Q: The target, a helix-turn-helix transcriptional regulator from Actinomycetes, has this sequence: MRLSQTETWLPQPDLARVDVGTVLQALSDPVRLRIVRLLDATGEGSCTTLDVPVKHSTVSHHLRTLRESGVLATRLVGNTRLSRLRKDELERRFPGLLTSVLAATPPVATPEPA

The starting antibody Fv is: VH: EVQLQESGPSLVKPSQTLSLTCSVTGDSITSDYWSWIRKFPGNKLEYMGYIGYGGRTYYHPSLKSRISITRDTSKNQYYLQLNSVTTEDTATYYCARLGQEYWGQGTSVTVSS VL: DIVLTQSPATLSVTPGDSVSLSCRASQSVSSYLHWYQQKSHESPRLLIKYASQSLSGIPSRFSGSGSGTDFTLSINSVETEDFGMYFCQQSYSGPYTFGGGTKLEIK

Predicted starting complex, target first:
Amino acid sequence: MRLSQTETWLPQPDLARVDVGTVLQALSDPVRLRIVRLLDATGEGSCTTLDVPVKHSTVSHHLRTLRESGVLATRLVGNTRLSRLRKDELERRFPGLLTSVLAATPPVATPEPA
Amino acid sequence: EVQLQESGPSLVKPSQTLSLTCSVTGDSITSDYWSWIRKFPGNKLEYMGYIGYGGRTYYHPSLKSRISITRDTSKNQYYLQLNSVTTEDTATYYCARLGQEYWGQGTSVTVSS
Amino acid sequence: DIVLTQSPATLSVTPGDSVSLSCRASQSVSSYLHWYQQKSHESPRLLIKYASQSLSGIPSRFSGSGSGTDFTLSINSVETEDFGMYFCQQSYSGPYTFGGGTKLEIK
């Protein structure tokens, strides 16, 4: 009997079957756009490592929404869920879409006075 | 406009800890992500890590055992601490805002006996 | 780690020449490749992001092309202020890495 410590990937859609509108809707939320920018800058992240101004459970819901739209893939390593952008696959399916969104997303808006 | 300025010692002995400060003006360090990058002799650049506006850090895996990035929001400064340095850590150290459109001038650090 | 190999290491040109700088990745980085300029005694400056996207404030003579493993930074009609080091950087997969640089110098 062999025990494997190999990675397991959570279910994600085949991008050939995903409409561009589904991807755009997933990217339209400010928190999800922030998460995507962070994943682009860092490579991978989890609900506990991504530094966004919402609760971890809310981050988990956003990561699920992004995964189910085809924007990111999530792998299981032990008890940890690590998400990353499907950069190559998105560029093949929707050339220039994700990179244009990333390029148009400023690092951080100046906070409004309290 | 955002400006970043590195400060700290120019000479550190092997096995000691390198400590650098980045002073930020024109923006609050709590509103963005702030990184450290270094350039070795021979012009090789290395991305070291960052600190996020919520205080979360990311470190290059090869440095994870000896790097620490921290901040003091009241001084609008963030810091690099690199433990157990060797001569191979001799480099010019830059602080930079994530997105890397704003860089400090760089500070040269030599690790030598 | 993804290795970025820049060529040539040094490129000697006369102002007014048009040049191309090469960056080759050890594996596909899709379009997640960025170009920086560093002049003597200055910090690096971002020129091109995501292979080909221009930035405000960067002269239009700078352009980028390529995807996958082969990328090019083109400078149309080099000016004297353009001499210095040029680096590529990938943000496709962590750890993010830089190329070794190309020195653009006056002939």

Where do they meet?

A: Heavy-chain (H:) and light-chain (L:) residues are numbered sequentially along each chain; unprefixed residues are the target's. The heavy chain covers helical Arg34, Arg37 and Leu38 and the loop around Asp51. The light chain meets Asp40, Lys87 and the helix bearing Thr99, Leu102 and Ala103. All structures and binding effects here are computed, not measured.

Q: The opening trial puts arginine in place of H:Ser31, leucine in place of H:Gly54 and valine in place of L:Ala51. What happens?

A: Predicted affinity is higher, and this becomes the parent, the design that subsequent mutations build on. In CDR-H2, H:Leu54 keeps glycine's backbone hydrogen bond to Asp51 and adds packing against Asp51, Val52 and Pro53. H:Arg31 reaches Ala109 and Pro111, where serine only grazed Val108. L:Val51 makes no lasting contact. The added packing may help, though no mutation is isolated.

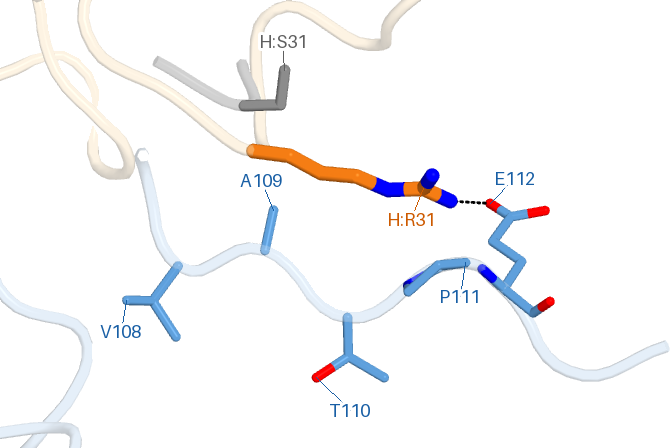
Arginine in place of H:Ser31 near Ala109 and Pro111, with the old side chain gray, the new orange and the target blue. Only one of the repeated predictions is pictured each time, with dashes for its possible hydrogen bonds; the description keeps to bonds found in a majority of the models.

Q: And leucine in place of H:Tyr58, with tryptophan in place of L:Tyr92?

A: A large predicted loss. The tyrosines rested against Thr42 and against Lys87 and Asp88, respectively. The variant has no reliable modelled placement, leaving the cause open.

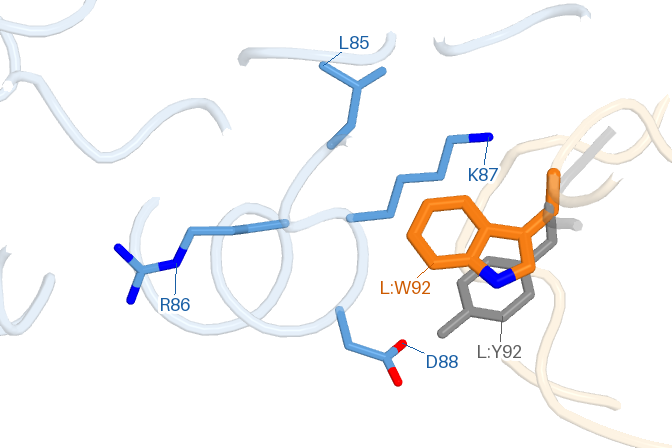
Tryptophan in place of L:Tyr92, overlaid on the parent's pose near Lys87 and Asp88.

Q: What about aspartate in place of H:Tyr33?

A: The predicted effect is positive, giving a new parent. This CDR-H1 tyrosine lay against Arg34, Leu38 and Asp51. Aspartate instead forms salt bridges with Arg34 and Arg37, which apparently outweigh the lost packing and the like charge of nearby Asp51.

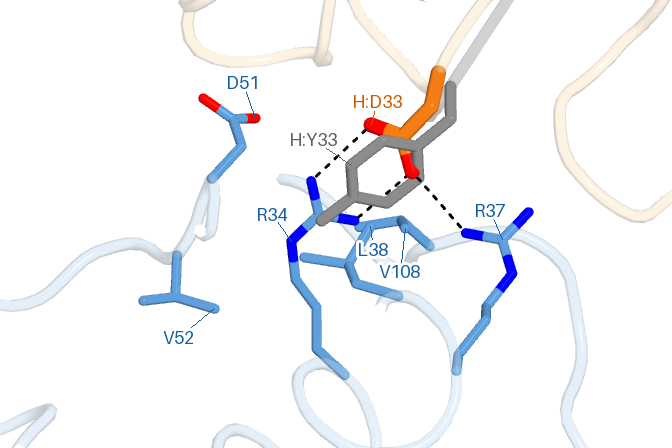
Aspartate in place of H:Tyr33, with Arg34, Arg37 and Asp51.

Q: Then arginine in place of H:Asp33?

A: It scores far below the parent. The salt bridges vanish and the binder shifts, with arginine hydrogen-bonding to the Thr49 backbone. A positive charge probably suits the two target arginines poorly.

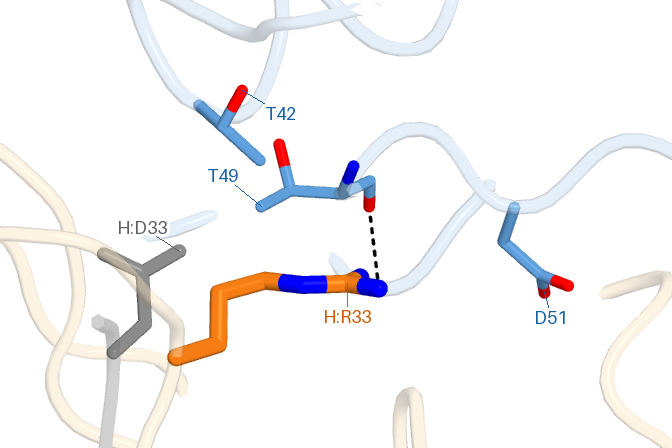
Arginine in place of H:Asp33 near Thr49 and Asp51, with the parent overlaid on the new pose.

Q: How about phenylalanine in place of both L:Lys49 and L:Tyr50?

A: The modelled interaction gets weaker. Packing persists, but framework position L:49 loses its hydrogen bond to the Ala103 backbone, and L:50 loses its bond to Asp40. Phenylalanine has no polar group to supply either. The heavy chain's salt bridges to Arg37 also disappear.

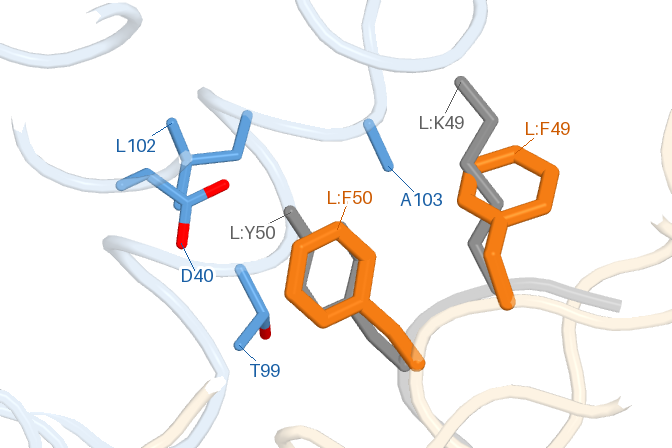
Phenylalanine in place of L:Lys49 and L:Tyr50, near Asp40 and Ala103.

Q: Leucine in place of H:Gly55, alanine in place of L:Ser31 and phenylalanine in place of L:Tyr32?

A: Predicted affinity is much lower, with no dependable pose. The glycine and serine only brushed the target, while the CDR-L1 tyrosine lay against Lys87 and Thr99. Any of the three could be responsible.

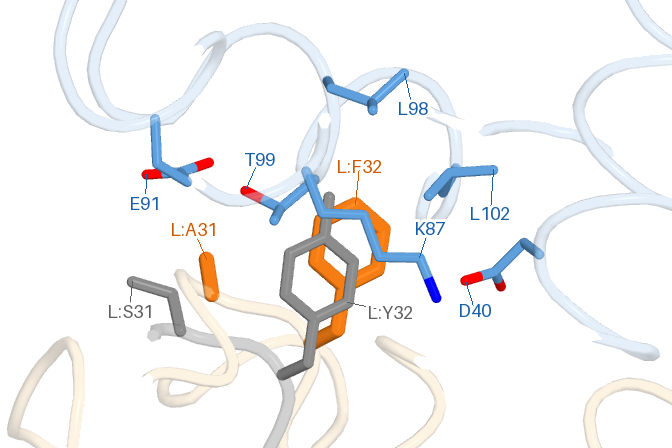
Phenylalanine in place of L:Tyr32 and alanine in place of L:Ser31, overlaid on the parent's pose near Lys87 and Thr99.

Q: Glycine in place of H:Asp32, with isoleucine in place of L:Gln53?

A: A predicted gain, and both are carried forward. In CDR-L2, isoleucine settles against Ala103, which glutamine only skimmed. That nonpolar contact may help, but the gain comes despite both H:32 and H:33 losing their salt bridges to Arg37, so the contacts explain it only partly.

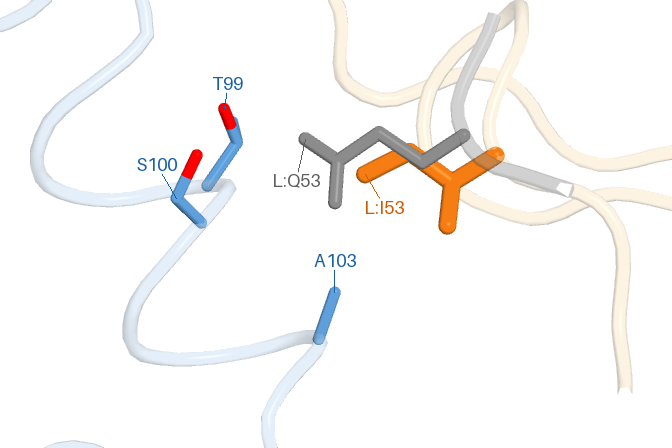
Isoleucine in place of L:Gln53, beside Thr99 and Ala103.

Q: What does tyrosine in place of H:Arg56 do?

A: Predicted affinity is about unchanged, so arginine stays. Tyrosine keeps the backbone bond to Asp51, trades a hydrogen bond to the Leu50 backbone for one to His56, and lies along Thr49 to Asp51. The exchanges seem to balance.

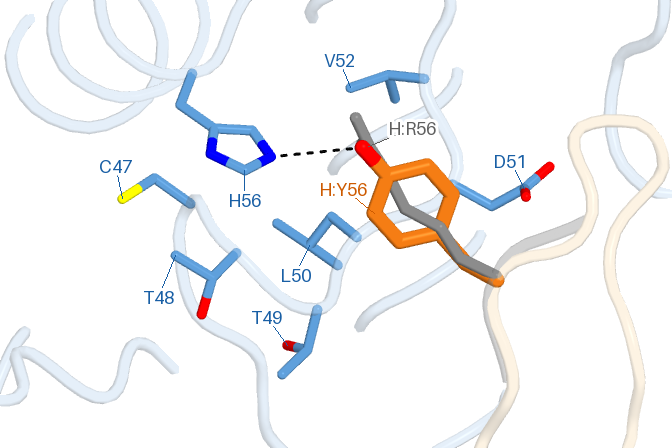
Tyrosine in place of H:Arg56, with Thr49, Leu50, Asp51 and His56.

Q: Phenylalanine in place of H:Leu98 and L:Ser56, plus threonine in place of L:Ser30?

A: The predicted effect is negative. H:Phe98 meets Ala41 as leucine did, L:Phe56 stays clear of the target, and L:Thr30 makes fuller contact with Asp88 and Glu91. These contacts don't account for the drop.

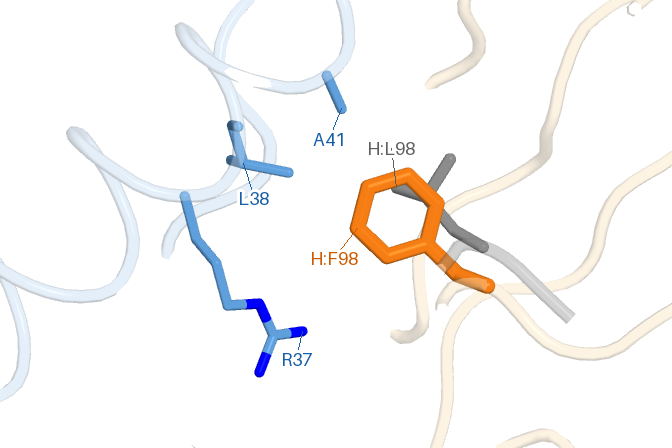
Phenylalanine in place of H:Leu98, near Ala41.

Q: Asparagine in place of H:Arg31, with tyrosine in place of L:Lys49?

A: This scores below the parent. H:Arg31 has no lasting contact in the parent, and asparagine just grazes Thr110. L:Tyr49 hydrogen-bonds to the Ala103 backbone and reaches Pro107, where lysine only brushed Ala103. The extra contacts leave the loss unexplained.

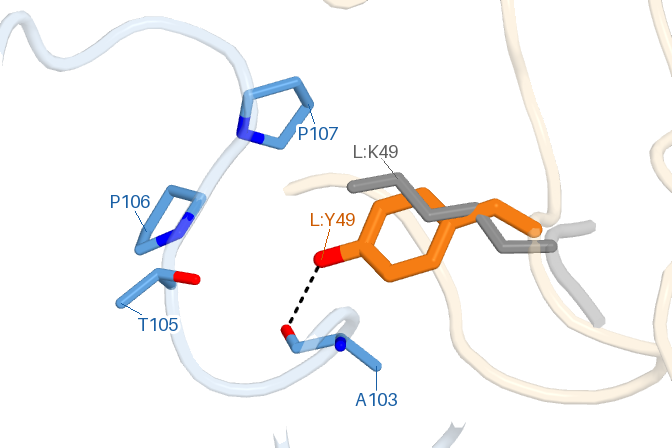
Tyrosine in place of L:Lys49, near Ala103 and Pro107.

Q: Asparagine in place of H:Asp33, and phenylalanine in place of H:Tyr102?

A: The modelled interaction gets much weaker. The Arg34 salt bridge goes, the pose changes, and asparagine only grazes Thr42. H:102 has no steady contact either way, so the missing charge is the likelier cause, consistent with the arginine trial at H:33.

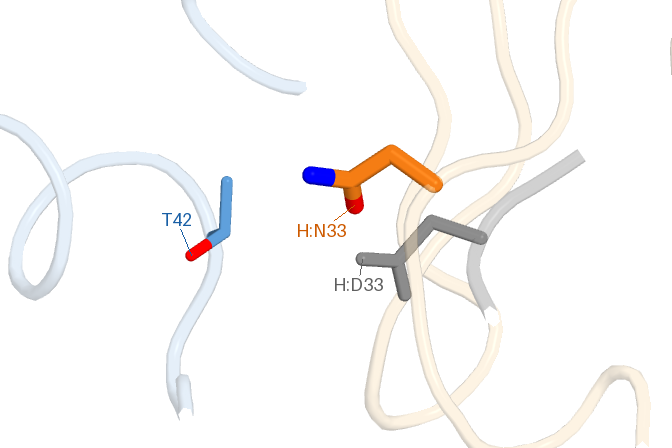
Asparagine in place of H:Asp33 near Thr42, with the parent overlaid on the new pose.

Q: Alanine in place of H:Asp27 and H:Tyr58, with glutamine in place of H:Gly52?

A: Predicted affinity falls. Glutamine adds hydrogen bonds to the Thr49 and Asp51 backbones, but H:Tyr53 loses its bond to Asp51 and H:Tyr50 leaves Leu38. H:Ala58 is too short to cover Thr42, and H:27 stays off the target. The lost contacts may outweigh the new ones.

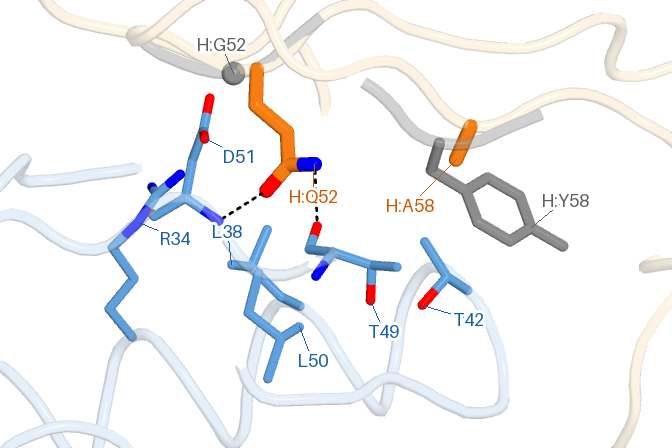
Glutamine in place of H:Gly52 and alanine in place of H:Tyr58, near Thr42, Thr49 and Asp51.

Q: Leucine in place of H:Asp27, alanine in place of H:Gly52 and arginine in place of L:Tyr92?

A: The predicted effect is strongly negative. H:Leu27 makes no steady contact, H:Ala52 presses on Asp51, and L:Arg92 swaps tyrosine's packing on Lys87 and Asp88 for a salt bridge to Asp88. Losing the ring or crowding CDR-H2 could be the cost; a new salt bridge guarantees nothing.

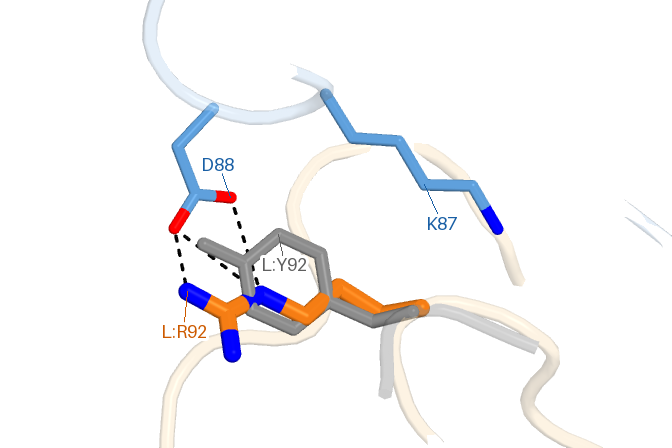
Arginine in place of L:Tyr92, beside Lys87 and Asp88.

Q: Proline in place of H:Gly52, with phenylalanine in place of H:Tyr102 and L:Tyr32?

A: The variant scores far below the parent and has no trustworthy pose. Proline might distort CDR-H2 near Arg34 and Asp51, or L:32 might need its hydroxyl beside Lys87 and Thr99.

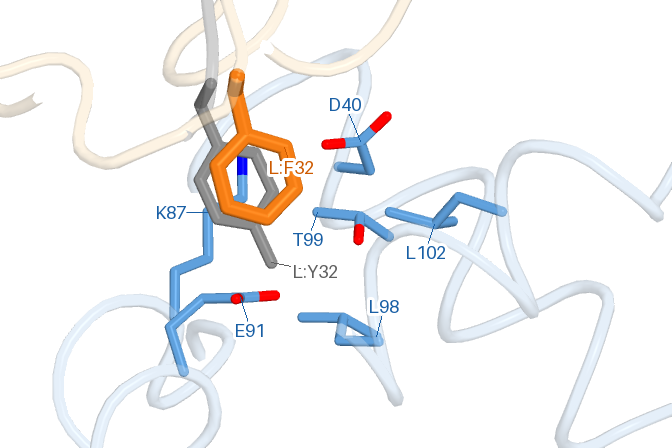
Phenylalanine in place of L:Tyr32, near Lys87 and Thr99.

Q: Lysine in place of L:Tyr50?

A: A large predicted loss, with no reliable placement. Tyrosine hydrogen-bonds to Asp40 while its ring covers Thr99, Leu102 and Ala103. Lysine could in principle pair with Asp40, but probably cannot replace that broad, flat surface.

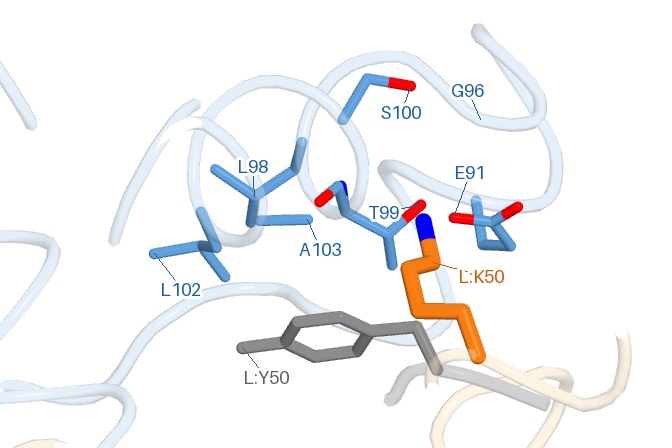
Lysine in place of L:Tyr50, overlaid on the parent's pose near Thr99, Leu102 and Ala103.

Q: Tyrosine in place of H:Gly55, valine in place of H:Tyr102 and leucine in place of L:Tyr32?

A: Predicted affinity drops sharply, and the pose is uncertain. Bulk at H:55, beside Asp51, or loss of the tyrosine against Lys87 and Thr99 may be responsible. Neither is tested alone.

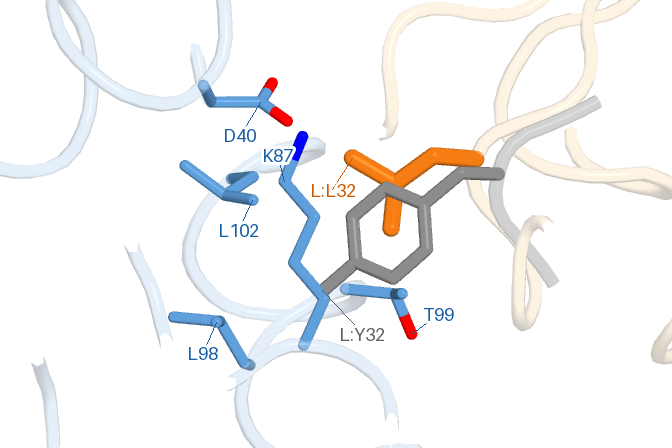
Leucine in place of L:Tyr32, overlaid on the parent's pose near Lys87 and Thr99.

Q: Isoleucine in place of H:Gly99, asparagine in place of L:Ser91 and alanine in place of L:Gly94?

A: The modelled interaction gets stronger, and all three are kept. In CDR-H3, isoleucine reaches Pro106 where glycine had no contact, and H:Gln100 now meets Thr105. In CDR-L3, asparagine retains the backbone bond to Lys87 and adds hydrogen bonds to Asp40's side chain and backbone. L:Ala94 stays off the target. Either new patch could contribute.

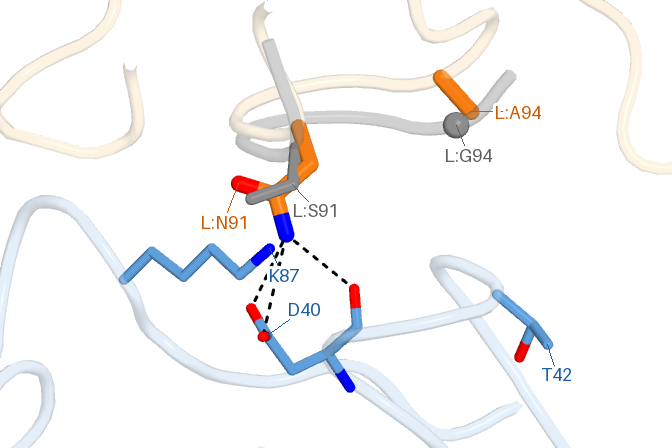
Asparagine in place of L:Ser91 and alanine in place of L:Gly94, with Asp40, Thr42 and Lys87.

Q: Which design comes out best?

A: That one, scoring far above the start with a confidently modelled interface: VH: EVQLQESGPSLVKPSQTLSLTCSVTGDSITRGDWSWIRKFPGNKLEYMGYIGYLGRTYYHPSLKSRISITRDTSKNQYYLQLNSVTTEDTATYYCARLIQEYWGQGTSVTVSS VL: DIVLTQSPATLSVTPGDSVSLSCRASQSVSSYLHWYQQKSHESPRLLIKYVSISLSGIPSRFSGSGSGTDFTLSINSVETEDFGMYFCQQNYSAPYTFGGGTKLEIK

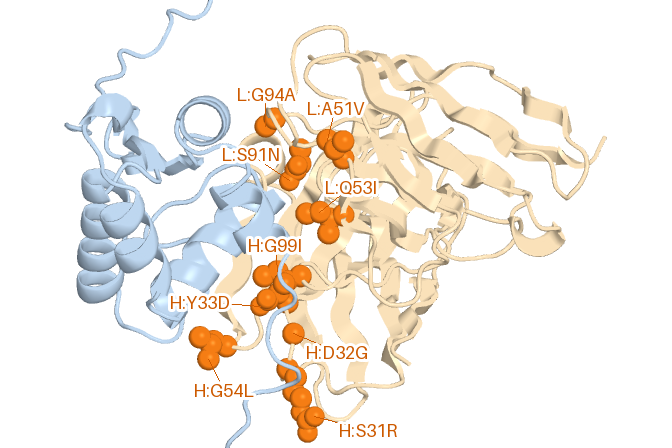
The final complex, with the target pale blue, the binder pale orange and side chains changed from the start as orange spheres.

Q: What does this target want from a binder?

A: The clearest predictions favor aspartate at H:33, facing Arg34, and tyrosine at L:50, linking Asp40 to the Leu102 helix. With support only from combined mutations, they favor nonpolar side chains at H:54, H:99 and L:53, against Pro53, Pro106 and Ala103, and asparagine at L:91 for Asp40. Arginine or tyrosine serves at H:56, along the Asp51 loop.

They disfavor removing or reversing the charge at H:33, and lysine at L:50. Every variant replacing H:Gly52, H:Gly55, H:Tyr58, L:Tyr32 or L:Tyr92 also scores lower, so those are best kept, although none is changed alone.